# Side-chain swaps in a nanobody against CHCHD7

The target is coiled-coil-helix-coiled-coil-helix domain-containing protein 7 (CHCHD7) from Hexapoda.

Target sequence: MKEDSDERLKRPPHQTNAFKNPCAKEEAMSYKCLDENNFDREKCAIYFANYTKCQEFWTKIRAERRAKGIKPYLPFPEERERIKAEYMKSKEK

Starting nanobody, numbered sequentially along the chain: EVQLVESGGGLVQAGDSLRLSCTASGRISIYENVAWFRQAPGKEREFVSVIDWDTGVTDYADSVRGRFSISADSAKNTVYLQMNSLKPEDTAVYYCAVISFAVADYRSVTEEEAHWGQGTQVTVSS

Every structure and every effect on binding here comes from a computer prediction rather than a measurement.

## Alanine 102 to phenylalanine

What does a ring do at this CDR3 position? Predicted affinity rises. The binder's Ala102 reaches only target Lys84, while Phe102 also meets Phe57 and Met88, probably burying more nonpolar surface. The swap is kept.

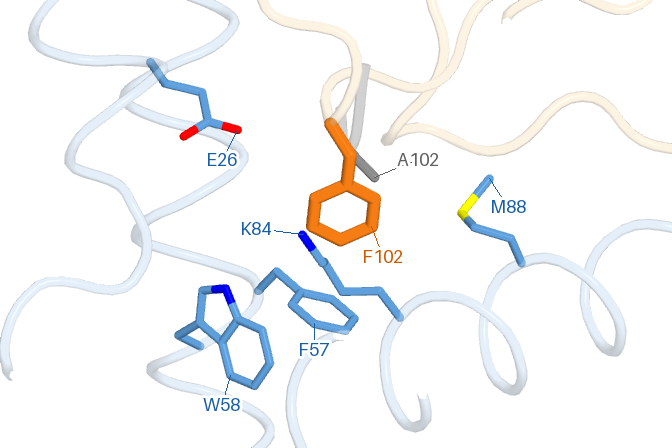
Alanine 102 to phenylalanine, with the old side chain gray, the new one orange, and target residues including Phe57, Lys84 and Met88 blue. Each close-up shows one of several predicted models, with close polar atoms joined by dashes; some don't hold up in repeat predictions, and the text doesn't count them.

## Aspartate 54 to valine, valine 57 to leucine, phenylalanine 102 to leucine, aspartate 105 to threonine

How do these compare with the best design so far? Predicted affinity falls. The binder's Val54 cannot keep the salt bridge to target Lys53, and Leu102 no longer reaches target Met88. Either loss could matter, and none of the swaps is kept.

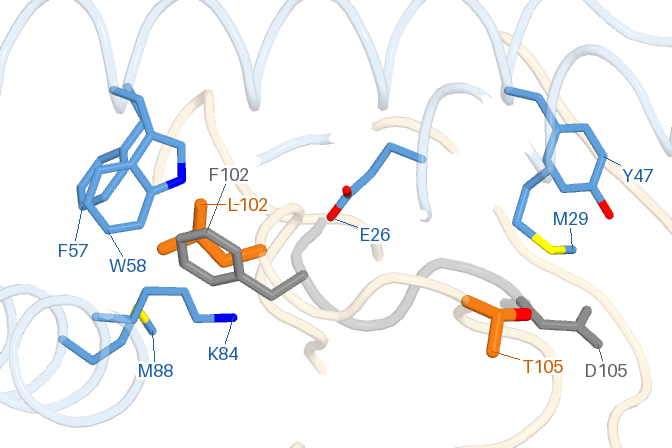
Phenylalanine 102 to leucine and aspartate 105 to threonine, near target Met29, Phe57 and Met88.

## Isoleucine 30 to glutamine, aspartate 59 to phenylalanine, phenylalanine 101 to tyrosine, alanine 104 to tryptophan

What comes of more aromatic bulk? The predicted effect is negative. The binder's Phe59 and Trp104 gain contacts, but Tyr101 leaves target Lys53 and Cys54 for Met88. Its hydroxyl may fit the original site poorly, though this swap is not isolated.

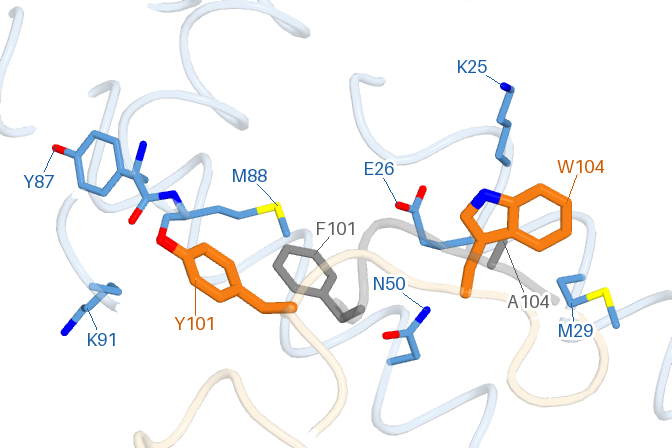
Phenylalanine 101 to tyrosine and alanine 104 to tryptophan, near target Glu26, Met29 and Met88.

## Serine 29 to aspartate, tyrosine 31 to isoleucine, phenylalanine 102 to methionine, alanine 104 to tryptophan

What if CDR1 and CDR3 change together? Predicted affinity decreases. Binder Met102 keeps the ring's partners, but Asp29 lets go of target Lys91, and Ile31 of target Lys53 and Tyr87. These CDR1 losses may outweigh gains elsewhere.

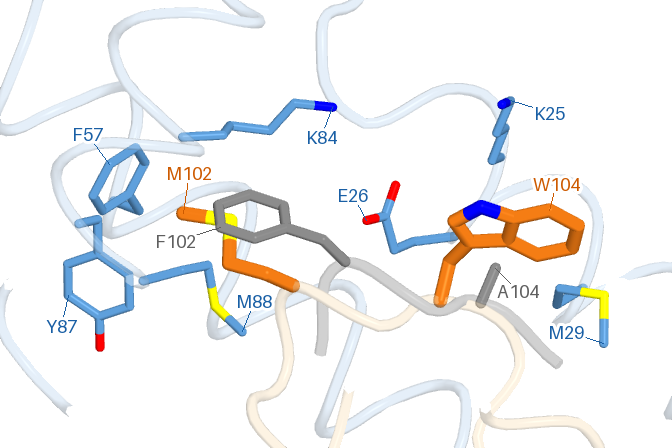
Phenylalanine 102 to methionine and alanine 104 to tryptophan, near target Met29, Phe57 and Tyr87.

## Serine 29 to glutamate, aspartate 52 to asparagine, valine 57 to leucine, valine 103 to alanine

How does this set fare? Predicted affinity increases, and all four swaps carry forward. Neutral Asn52 in the binder trades a salt bridge with target Lys53 for contact with Ile46, which binder Leu57 also touches. In CDR1, Glu29 has no lasting partner, but Ile30 gains target Lys91 and Glu92, and Tyr31 gains target Met88. No single swap can take the credit.

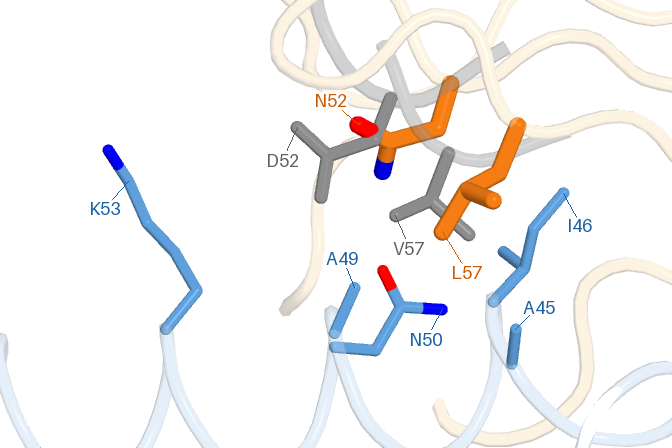
Valine 57 to leucine and aspartate 52 to asparagine, near target Ala45, Ile46 and Lys53.

## Serine 100 to threonine

Does one methyl group matter? Its predicted effect is negative. Both side chains touch target Met88, but the binder's neighboring Phe101 loses target Asn50 and Cys54. The branched threonine may nudge that ring out of place.

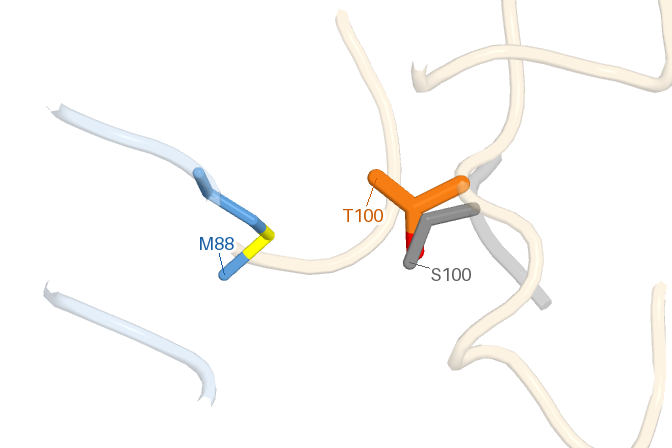
Serine 100 to threonine, beside target Met88.

## Tryptophan 53 to threonine, arginine 107 to lysine

What do two smaller side chains bring? The predicted effect is positive, and both are kept. Binder position 53 has no stable contact either way, and 107 only grazes target Tyr47, so their own contacts do not explain the gain. It may be indirect: binder Glu32 now forms a salt bridge with target Lys53, and binder Tyr31 meets target Glu92.

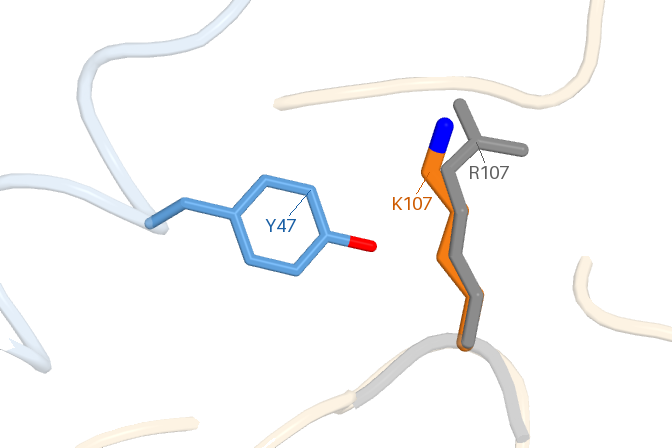
Arginine 107 to lysine, beside target Tyr47.

## Tyrosine 31 to methionine, asparagine 33 to isoleucine, aspartate 54 to serine, threonine 58 to asparagine

Where does this step lead? Predicted affinity falls. The binder loses the hydrogen bonds from Tyr31 to target Glu92 and from Asn33 to target Asn50, along with Asp54's salt bridge to target Lys53. Their replacements lack the matching polar or charged groups, a likely cost.

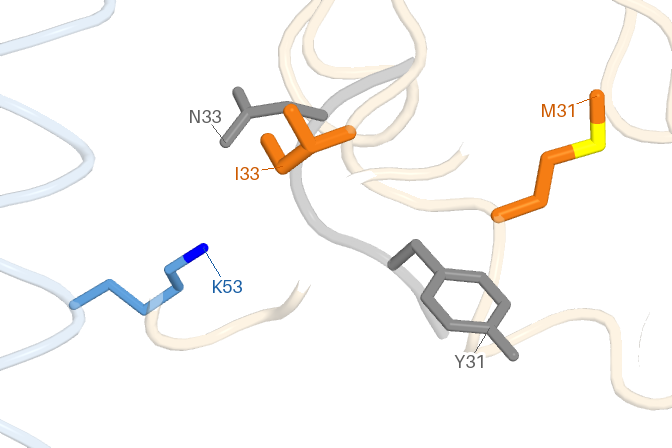
Tyrosine 31 to methionine and asparagine 33 to isoleucine, near target Lys53, with the old binder overlaid on the new pose.

## Asparagine 52 to aspartate, leucine 57 to valine, phenylalanine 102 to alanine, lysine 107 to arginine

What if these starting residues return? Predicted affinity falls sharply, and the binder cannot be placed reliably. Removing the ring that covers target Phe57, Lys84, Tyr87 and Met88 plausibly contributes.

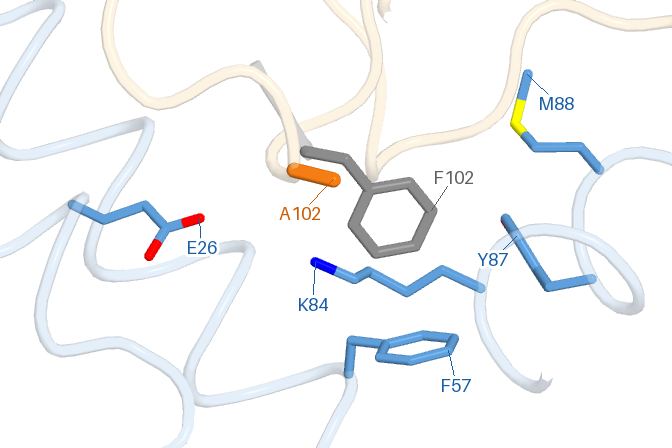
Phenylalanine 102 to alanine, near target Phe57, Tyr87 and Met88.

## Phenylalanine 102 to alanine

And this swap alone? Predicted affinity decreases. Binder Ala102 retains only target Lys84. The neighboring Phe101 picks up target Lys84 and Met88, but one ring apparently cannot do the work of two.

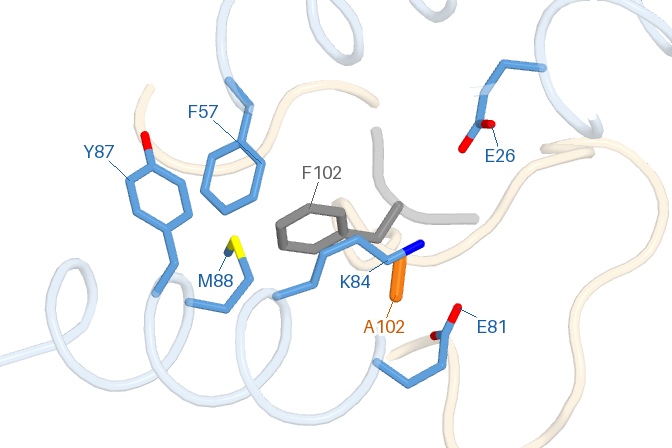
Phenylalanine 102 to alanine, near target Phe57, Glu81 and Lys84.

## Aspartate 105 to serine

How does a small neutral residue fare here? Predicted affinity falls. The binder's Asp105 rests against target Met29 and Tyr47 and hydrogen-bonds to the latter. Serine only brushes them and is probably too short to keep the bond.

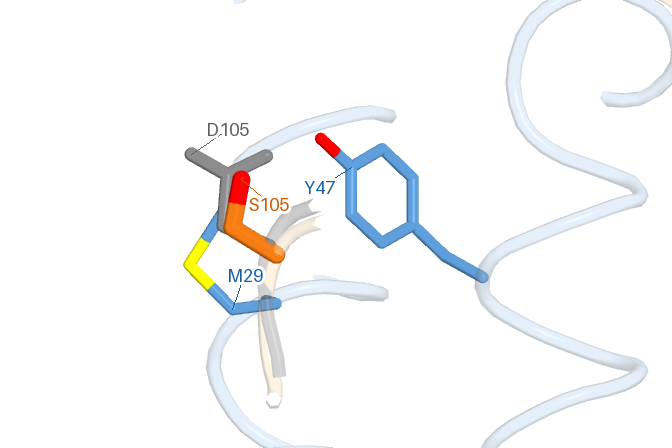
Aspartate 105 to serine, beside target Met29 and Tyr47.

## Isoleucine 30 to leucine, tyrosine 106 to aspartate

What does this pair do? The predicted effect is strongly negative, leaving no trustworthy pose. In the best design so far, Ile30 lies against target Lys91 and Glu92, and Tyr106 against target Ile46 and Tyr47. A charge facing that largely nonpolar second patch seems the likelier cause, but the swaps are not separated.

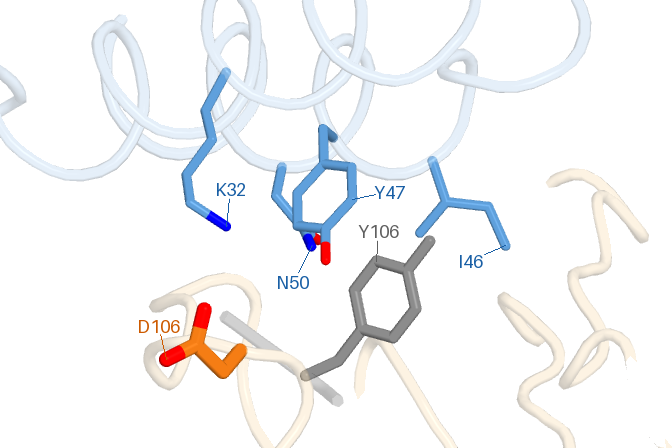
Tyrosine 106 to aspartate, overlaid on the earlier pose, near target Ile46 and Tyr47.

## Glutamate 29 to serine, phenylalanine 102 to alanine

Does restoring serine change how alanine fares? Predicted affinity again decreases. Neither residue at binder position 29 holds a contact, and Ala102 only skims target Lys84. The missing ring is probably explanation enough.

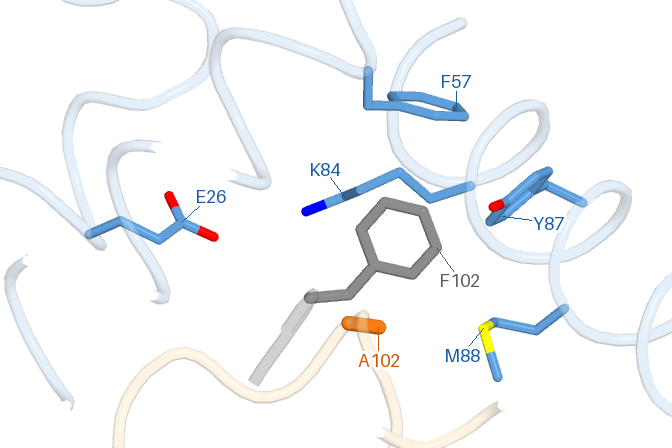
Phenylalanine 102 to alanine, near target Phe57, Lys84 and Met88.

## Tyrosine 31 to phenylalanine, aspartate 54 to glutamate

What about two conservative swaps? Their predicted effect is negative. Binder Glu54 keeps the salt bridge to target Lys53, but Phe31 leaves target Met88 and Glu92 for Lys91. The lost hydrogen bond to Glu92 suggests that tyrosine's hydroxyl helps position CDR1.

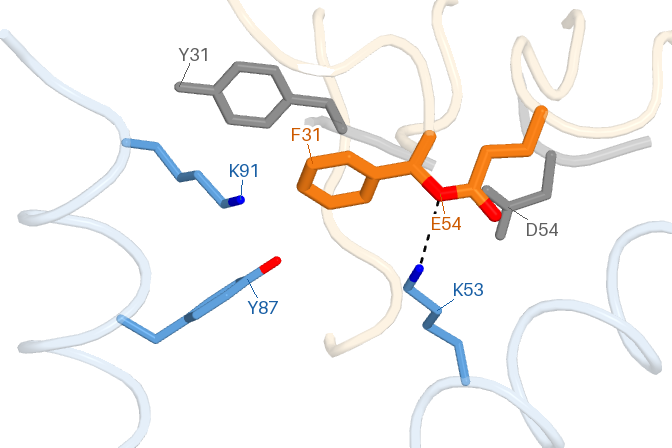
Tyrosine 31 to phenylalanine and aspartate 54 to glutamate, near target Lys53 and Lys91, with the old binder overlaid on the new pose.

## Phenylalanine 102 to valine, alanine 104 to isoleucine, aspartate 105 to glycine, tyrosine 106 to tryptophan

How does a reworked CDR3 perform? Predicted affinity decreases greatly, and the binder shifts. Its Val102 leaves the patch around target Phe57, Gly105 loses the hydrogen bond to target Tyr47, and Trp106 moves to target Lys25 and Met29. The loop seems to lose several anchors at once.

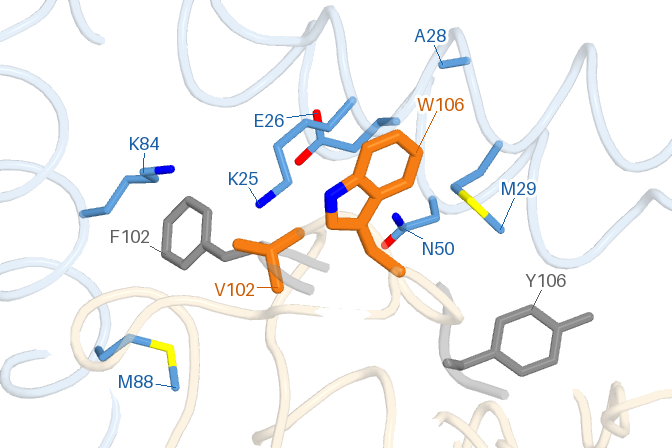
Phenylalanine 102 to valine and tyrosine 106 to tryptophan, near target Lys25, Met29 and Asn50.

## Tyrosine 31 to tryptophan, glutamate 32 to isoleucine

Does a less polar CDR1 suit this surface? Predicted affinity falls. Binder Trp31 finds no stable partner, and Ile32 still touches target Lys53 but cannot form glutamate's salt bridges to Lys53 and Lys91. This charged region appears to prefer polar partners.

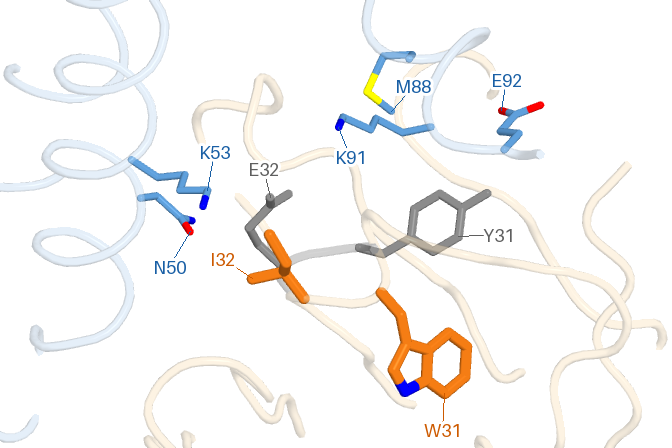
Tyrosine 31 to tryptophan and glutamate 32 to isoleucine, near target Lys53, Lys91 and Glu92.

## Leucine 57 to isoleucine, tyrosine 106 to tryptophan

What if similar chemistry takes new shapes? Predicted affinity falls steeply. Both binder residues keep their partners, and Trp106 adds target Asn50, so local contacts do not explain it. Farther away, binder Ile30 and Tyr31 lose target Glu92, perhaps because the nanobody sits differently.

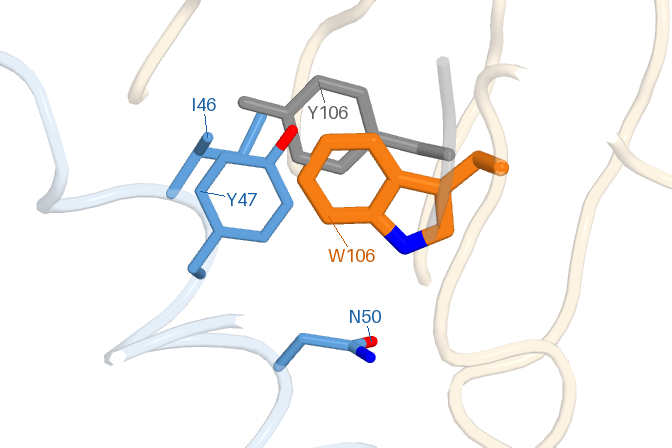
Tyrosine 106 to tryptophan, near target Ile46, Tyr47 and Asn50.

## Serine 100 to lysine, lysine 107 to leucine

What follows from moving a positive charge along CDR3? The predicted effect is strongly negative. Binder Lys100 hardly reaches target Met88, Phe101 loses target Lys53 and Cys54, and Phe102 loses target Lys84. As with threonine, extra bulk at 100 may disturb the neighboring rings, although Leu107 could contribute.

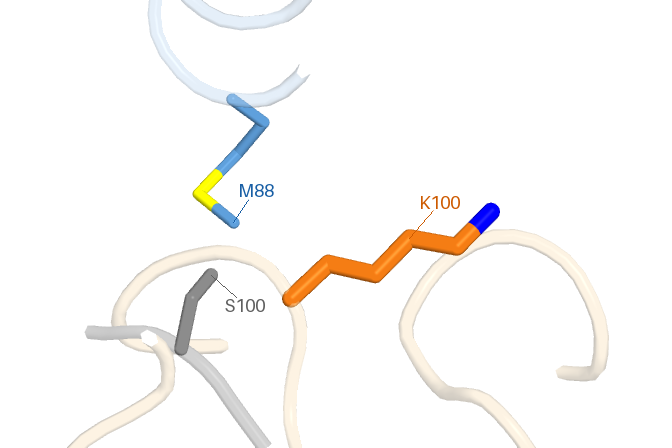
Serine 100 to lysine, beside target Met88.

## Asparagine 52 to aspartate, phenylalanine 102 to alanine

How do these two reversions combine? Predicted affinity decreases sharply, and no dependable pose emerges. Binder Ala102 alone costs less, which suggests that neutral Asn52 suits nonpolar target Ile46 better than aspartate does in this design.

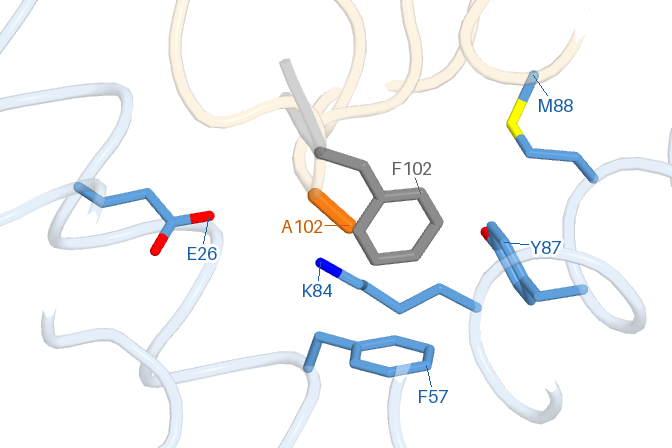
Phenylalanine 102 to alanine, near target Phe57, Lys84 and Tyr87.

## The resulting design and what the target wants

The best design overall comes from the seventh step, with predicted affinity far above that of the start. It carries the new residues Glu29, Asn52, Thr53, Leu57, Phe102, Ala103 and Lys107.

Final sequence: EVQLVESGGGLVQAGDSLRLSCTASGRIEIYENVAWFRQAPGKEREFVSVINTDTGLTDYADSVRGRFSISADSAKNTVYLQMNSLKPEDTAVYYCAVISFFAADYKSVTEEEAHWGQGTQVTVSS

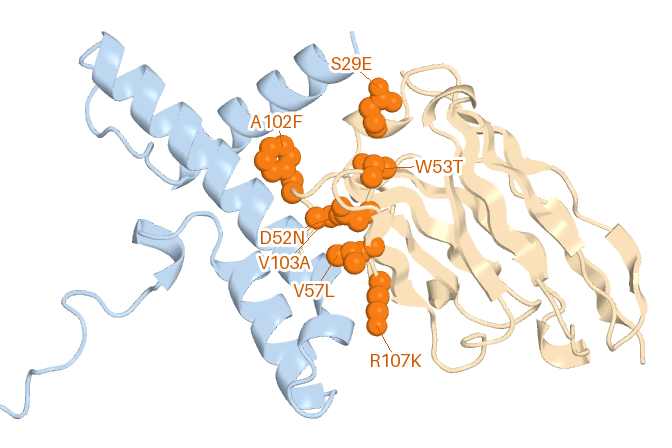
The final complex, with the target pale blue, the binder pale orange, and side chains that differ from the start as orange spheres.

The predictions favor an aromatic CDR3. The clearest case is Phe102, which covers target Phe57, Lys84, Tyr87 and Met88. Beside it, Phe101 meets target Cys54 and Phe57, and a small Ser100 seems to keep that ring seated. Binder Asp105 supplies a hydrogen bond to target Tyr47.

Evidence from grouped swaps is less certain. It favors uncharged binder residues around target Ile46: Asn52, Leu57 and Tyr106. It also favors acidic Glu32 and Asp54 facing target Lys53, and hydrogen bonds from binder Tyr31 and Asn33 to target Glu92 and Asn50, respectively.

The predictions disfavor shrinking binder positions 102 or 105, enlarging 100 and, in the combinations tried, replacing Tyr31 or Tyr106, even with another aromatic residue.